Mutating a minibinder against a VapC family toxin

The target is a type II toxin-antitoxin system VapC family toxin from a Methylobacteriaceae bacterium.

Target sequence: MIGIDTNILLRYLLADDAGQSPKAKRLIDGTCTPESPALINAIVLAETYWYLALRRRVPKSEIIDAFDVLLSHPNLRIDERDAALNALAAFEEGSAGFVDYFIACINTERNSIKTLTYDRKAARHSAFALFEQES

Starting binder: MSNKEVQDALAAEYLRRNPGAEILRKLGLFKLPNGISVFLGVARKEGKKRFFFFAVDRDNRVRASADASTRAEVFDKLQEALR

Modelled complex:
């Protein structure tokens, strides 16, 4: 089992480099198998989101479709996969970023009651609680 | 058949199996080293979003398929089918 860094994953998702993108596609779709998958860890997943959302300004719906491809790909092993799936569902329905939900979903998998946040958009989701709000 | 023609045929097969459904997205066709190909898609069925797959052999015959209301459920079913 080999690891995939963010640059390889972006070449695969964006198909934007004539030299590197075909190589990434052959690796992920051809060389890797369900029995010998490529590993994508949580850091790579978060970095991929930030690049697509903040640097490339990719629309939210297209980010969701890209992550559906990653999380469903037979040849990829996704670290924190269940947390990522729950975070993607929350991202689709909510107004905070994917990584905000991913943090909270990872924490929930580790038996956290709540994830504290200053972000009012994130706090709308039941896995968060707004920190230092007085009423 | 081209990749696109296979995807279109499998999307049509989903519609035949699920009268009144509507294809929302075709997520892709993934060719595996063992000769199985997997088509992933999203549909609306009975007013609700459904995630679905078809696993097909080299002759494009359906070897397994499922749909579900959640990503997690359909992707788990896909992993079981590829085992």

All structures and binding effects here are computed, and only experiments could confirm them.

The first design made L32I/L40K in the binder's first and second strands. The starting binder had no reliable pose, so neither leucine had known contacts. This variant was predicted to bind less tightly than the start. It had no reliable pose either, leaving no structural explanation.

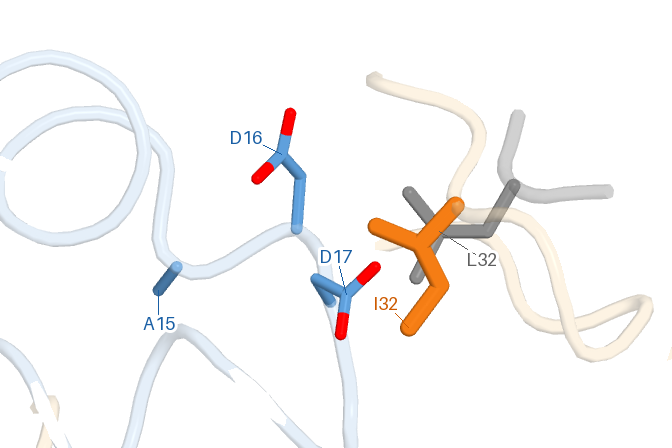
L32I near target A15, D16 and D17, with the old binder laid onto the new pose (old side chain gray, new orange, target residues blue). Each close-up shows one of several predicted models, with close polar atoms joined by dashes; some don't hold up in repeat predictions, and the text doesn't count them.

F75Y changed a phenylalanine in the binder's second helix, also without assignable contacts. With it, the binder was expected to hold the target more tightly, and it became the incumbent. A credible pose emerged, with Y75 hydrogen bonding to target D68 and packing against D68, L71, S72 and L85. The hydroxyl probably anchored a ring lying between acidic and greasy groups.

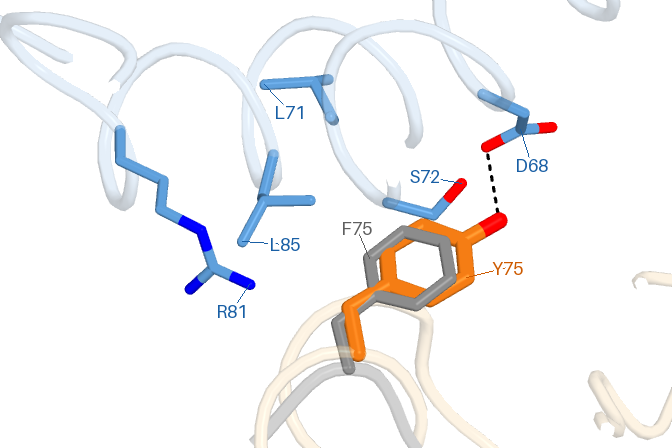
F75Y with target D68, L71, S72, R81 and L85.

R71L replaced an arginine in the same helix that formed salt bridges with target D68 and E92 and lay against L85 and L88. The target was predicted to find this a far looser partner. No dependable pose remained. Leucine offers hydrocarbon contact, but presumably could not replace the charge pairing.

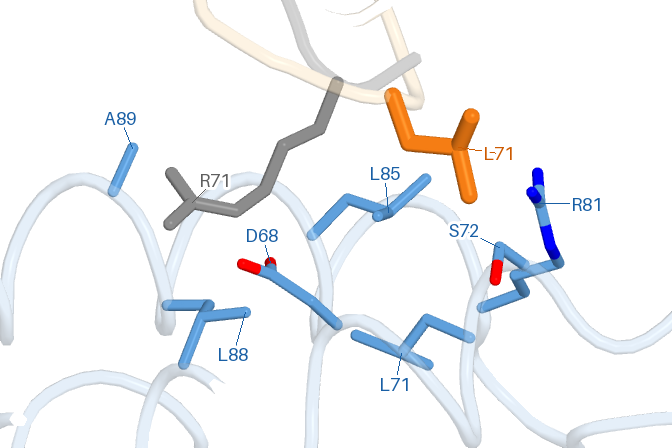
R71L with target D68, L71, S72, R81, L85, L88 and A89.

F30Q/L32F altered the first strand, where F30 touched target V69 and H73, and L32 touched P74. The variant was modelled as binding more tightly and became the incumbent. Q30 hydrogen bonded to target Y12, F32 reached D29, H73 and P74, and binder P33 gained contact with D29. Either mutation could have helped.

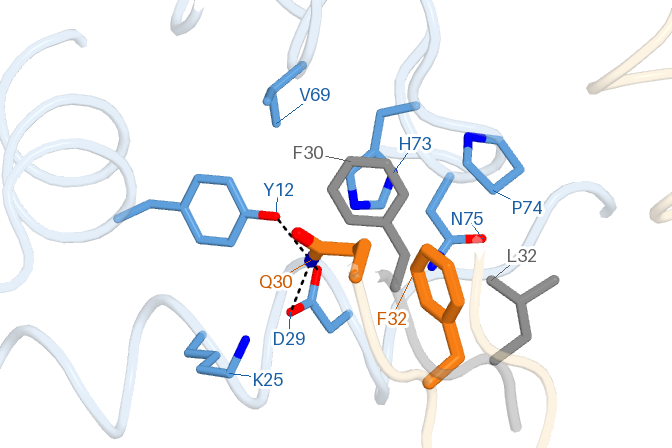
F30Q/L32F with target Y12, K25, D29, V69, H73, P74 and N75.

Q30F/Q79W replaced the glutamine bonded to target Y12 and a second-helix glutamine resting on P74. With both, the binder was predicted to bind much more loosely. The pose became uncertain, so contacts could not separate the two effects.

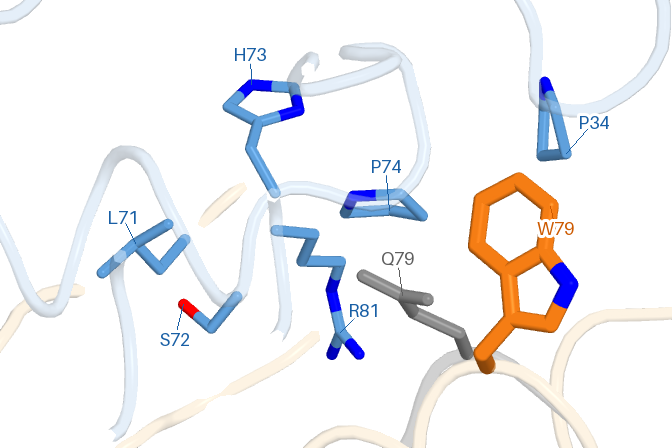
Q79W with target P34, L71, S72, H73, P74 and R81.

K31E/Q79W paired that tryptophan with a charge reversal at binder K31, which only grazed target D29. In the prediction, the target found an essentially unchanged partner, and the incumbent stayed. E31 made no lasting contact, while W79 hydrogen bonded to the target's S72 backbone and packed against S72, P74 and R81. The large ring apparently fitted without a net benefit.

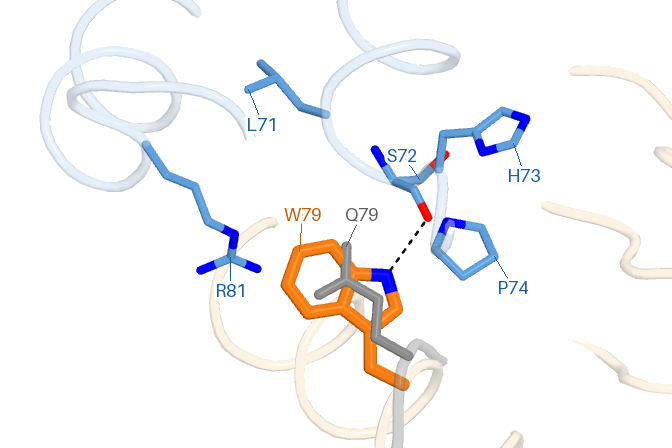
Q79W with target L71, S72, H73, P74 and R81.

Q30F/P33A removed Q30's bond to target Y12 and a loop proline lying against D29 and G30. This variant was expected to bind less tightly than the incumbent. F30 touched only target V69, while A33 kept G30 and made a backbone-to-backbone hydrogen bond with D29. That bond may not have made up for the one lost.

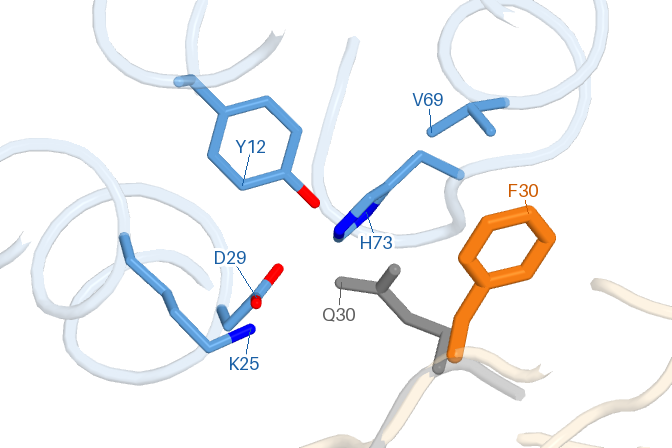
Q30F with target Y12, K25, D29, V69 and H73.

P33A/Q79W changed that proline along with the glutamine on target P74. The binder was predicted to bind about as before, and neither mutation was kept. W79 again bonded to the target's S72 backbone, now touching H73, P74 and R81, but A33 only brushed D29 and G30, and binder F32 lost D29. Gains and losses may have cancelled.

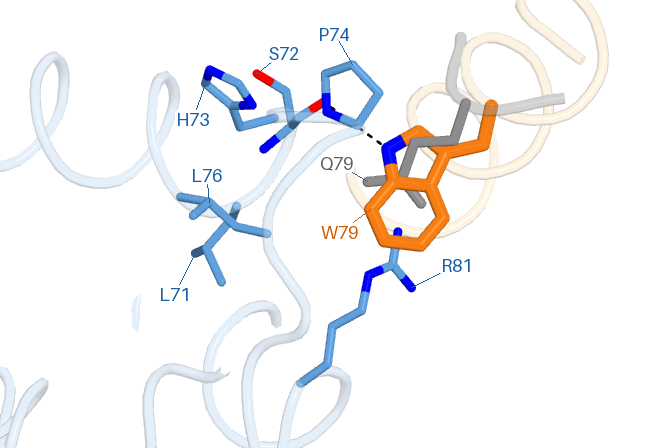
Q79W with target L71, S72, H73, P74, L76 and R81.

Q30F/K31E changed the partner of target Y12 and the lysine grazing D29. The modelled target found this a much looser partner. F30 touched V69, E31 had no persistent contact, and binder F32 lost D29. Since K31E had been tolerated alongside Q79W, suspicion fell on Q30F.

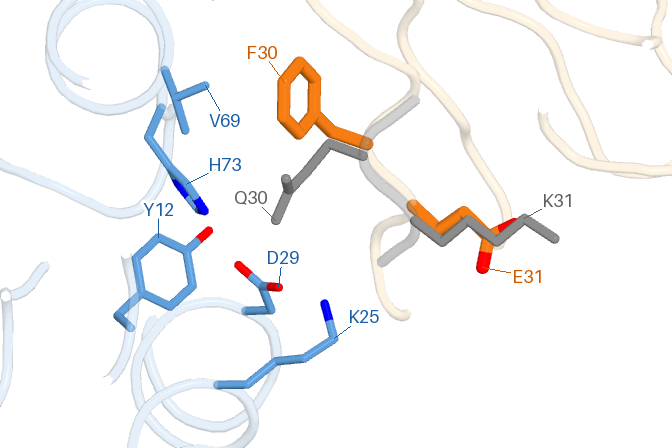
Q30F/K31E with target Y12, K25, D29, V69 and H73.

Q30F then came alone, again replacing the glutamine bonded to target Y12. It was predicted to bind far less tightly than the incumbent. F30 again touched only V69, and binder F32 lost D29. This isolated the value of glutamine in this background, probably through its hydrogen bond and the way it positioned the strand.

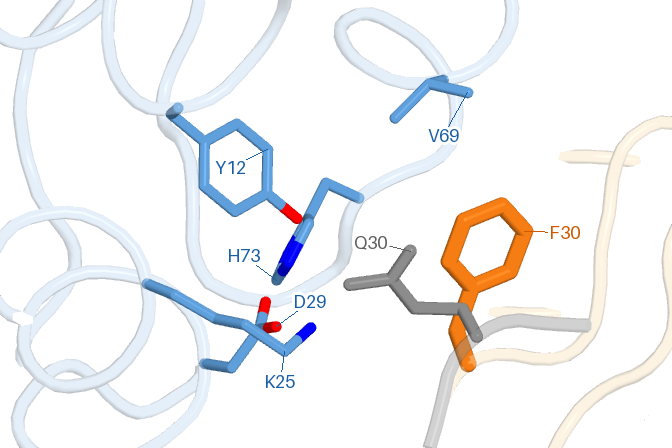
Q30F with target Y12, K25, D29, V69 and H73.

R25K/F32W changed two first-strand residues. R25 had paired with target D65 and E92 and bonded to the S61 backbone, while F32 touched D29, H73 and P74. With these mutations, computed binding was much looser. K25 retained only D65 and W32 only P74. Binder Q30 switched from Y12 to S72, P33 lost G30, and L82 lost P74. Lysine's fewer bonding options, tryptophan's bulk, or both could have been responsible.

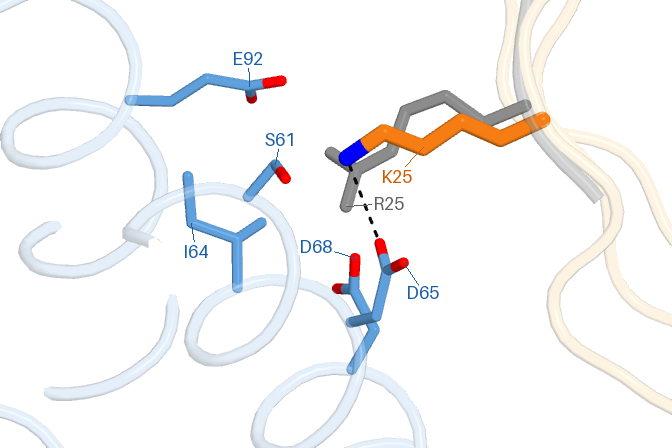
R25K with target S61, I64, D65, D68 and E92.

G28F/Q30F replaced a first-strand glycine with no steady target contact and the glutamine bonded to Y12. The target was predicted to find this a far tighter partner, and it became the incumbent. F28 only grazed V69, but F30 now lay against S72, H73 and P74. Binder L29 gained V69, L40 gained D68, and Q79 bonded to the S72 backbone, while L27 lost D68 and both F32 and P33 lost D29. Because Q30F alone had hurt, G28F made the difference here. Replacing a flexible glycine probably reseated the strand and gave F30 a better surface.

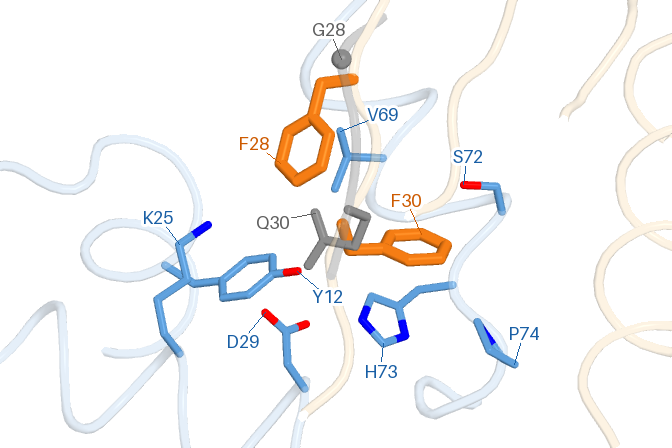
G28F/Q30F with target Y12, K25, D29, V69, S72, H73 and P74.

L29T/Y75K changed the leucine on target V69 and the tyrosine contacting D68, L71, S72 and L85. The variant was expected to bind far less tightly, and it had no trustworthy pose. Both mutations gave up hydrophobic surface, though their shares of the loss were unknown.

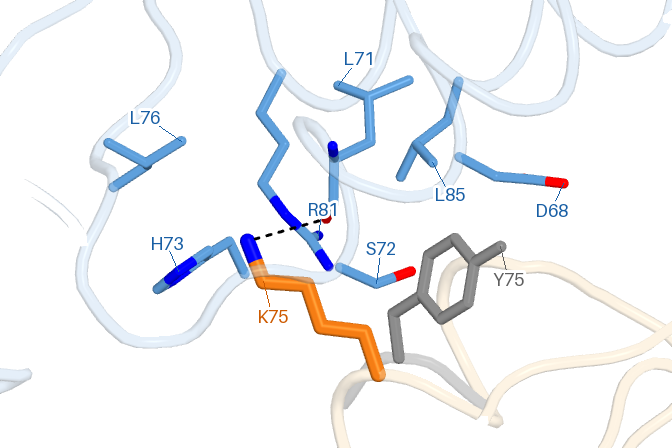
Y75K with target D68, L71, S72, H73, L76, R81 and L85.

D76S replaced a second-helix aspartate paired with target R81. The binder was predicted to bind much as before, so D76 stayed. S76 made no steady contact, suggesting that the salt bridge was worth little, as is common for pairs exposed to water.

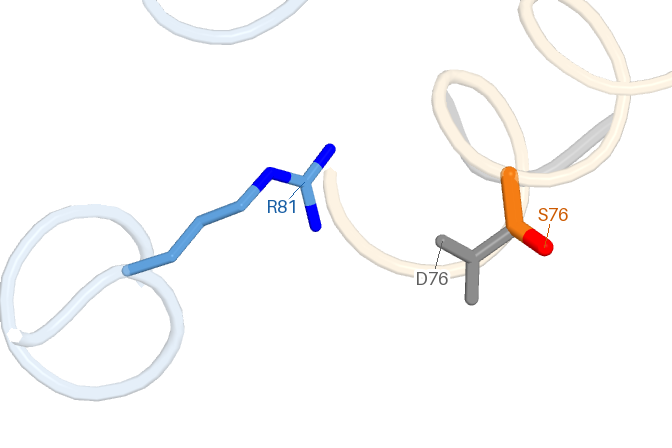
D76S with target R81.

F30L replaced the ring lying on target S72, H73 and P74. The target was expected to find this a much looser partner. L30 kept only H73. Binder F32 lost H73 and R25 lost E92, although L29 gained D68 and P33 regained D29. Leucine likely lacked the broad, flat face this patch suited.

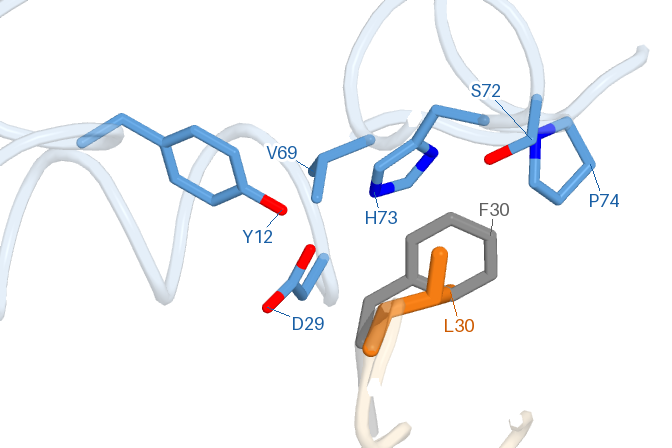
F30L with target Y12, D29, V69, S72, H73 and P74.

K31N/Y75L changed the lysine skimming target D29 and the tyrosine bonded to D68. Predicted binding was weaker than the incumbent's. N31 hydrogen bonded to target K25, but L75 kept only L71 and S72. Binder R25 and K49 both lost E92, despite new contacts from Q79 and L82. Losing the tyrosine was a plausible cause, though it was not isolated.

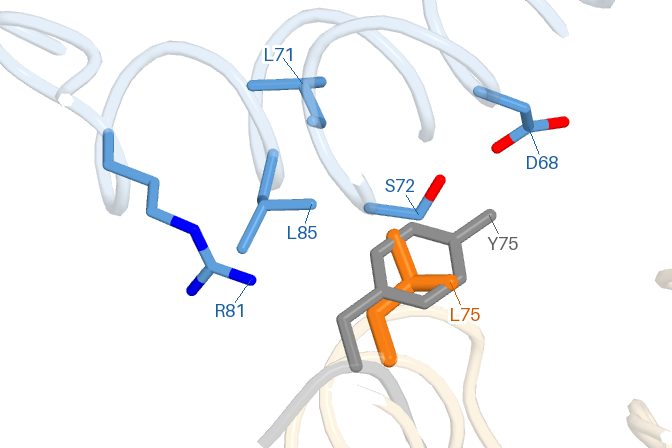
Y75L with target D68, L71, S72, R81 and L85.

L29N/R71F replaced the leucine on target V69 and the arginine bridging D68 and E92. With both, the binder was modelled as binding far more loosely, without a reliable pose. The result echoed R71L, but the polar residue at 29 may also have contributed.

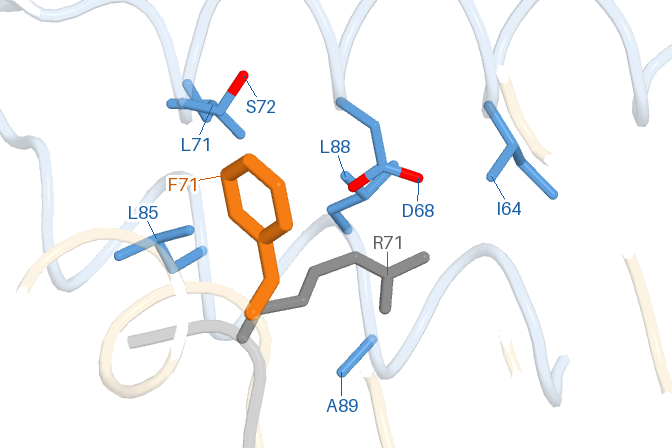
R71F with target I64, D68, L71, S72, L85, L88 and A89, with the variant laid onto the earlier design's pose.

The best design was the G28F/Q30F incumbent, which differed from the start by G28F/L32F/F75Y, since position 30 had returned to phenylalanine. It had a confident modelled interface and far stronger predicted binding than the start.

Final binder: MSNKEVQDALAAEYLRRNPGAEILRKLFLFKFPNGISVFLGVARKEGKKRFFFFAVDRDNRVRASADASTRAEVYDKLQEALR

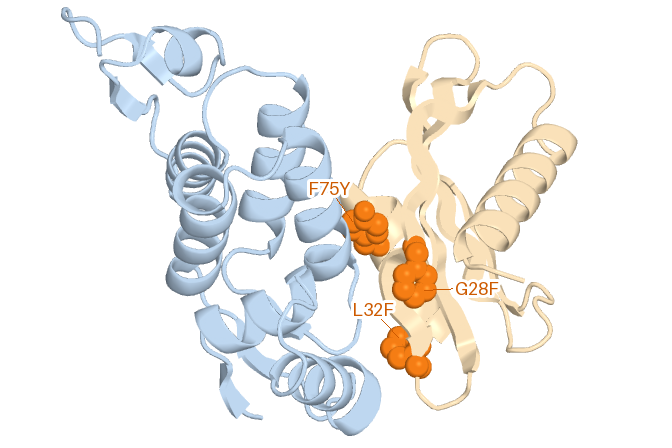
The whole final complex, with the target pale blue, the binder pale orange and side chains that differ from the start as orange spheres.

The predictions favored positive charge against the target's acidic D65, D68, E92 and E93, supplied by binder R25, R71 and K49, with the clearest evidence for arginine at 71. They favored tyrosine at binder 75, bonding to target D68 while covering L71, S72 and L85. Along the first strand, they favored phenylalanines at 30 and 32 over target H73 and P74, with leucine at 29 on V69, although 29 and 32 were never changed alone. Phenylalanine at 30 depended on F28, and glutamine did better there while 28 was glycine.

The predictions argued against hydrophobic replacements for R71 and a smaller side chain for F30. Less directly, they disfavored polar residues at 29, losing Y75, and the R25K/F32W pair. Binder positions 31, 33, 76 and 79 appeared tolerant, and extra contacts there brought no predicted gain.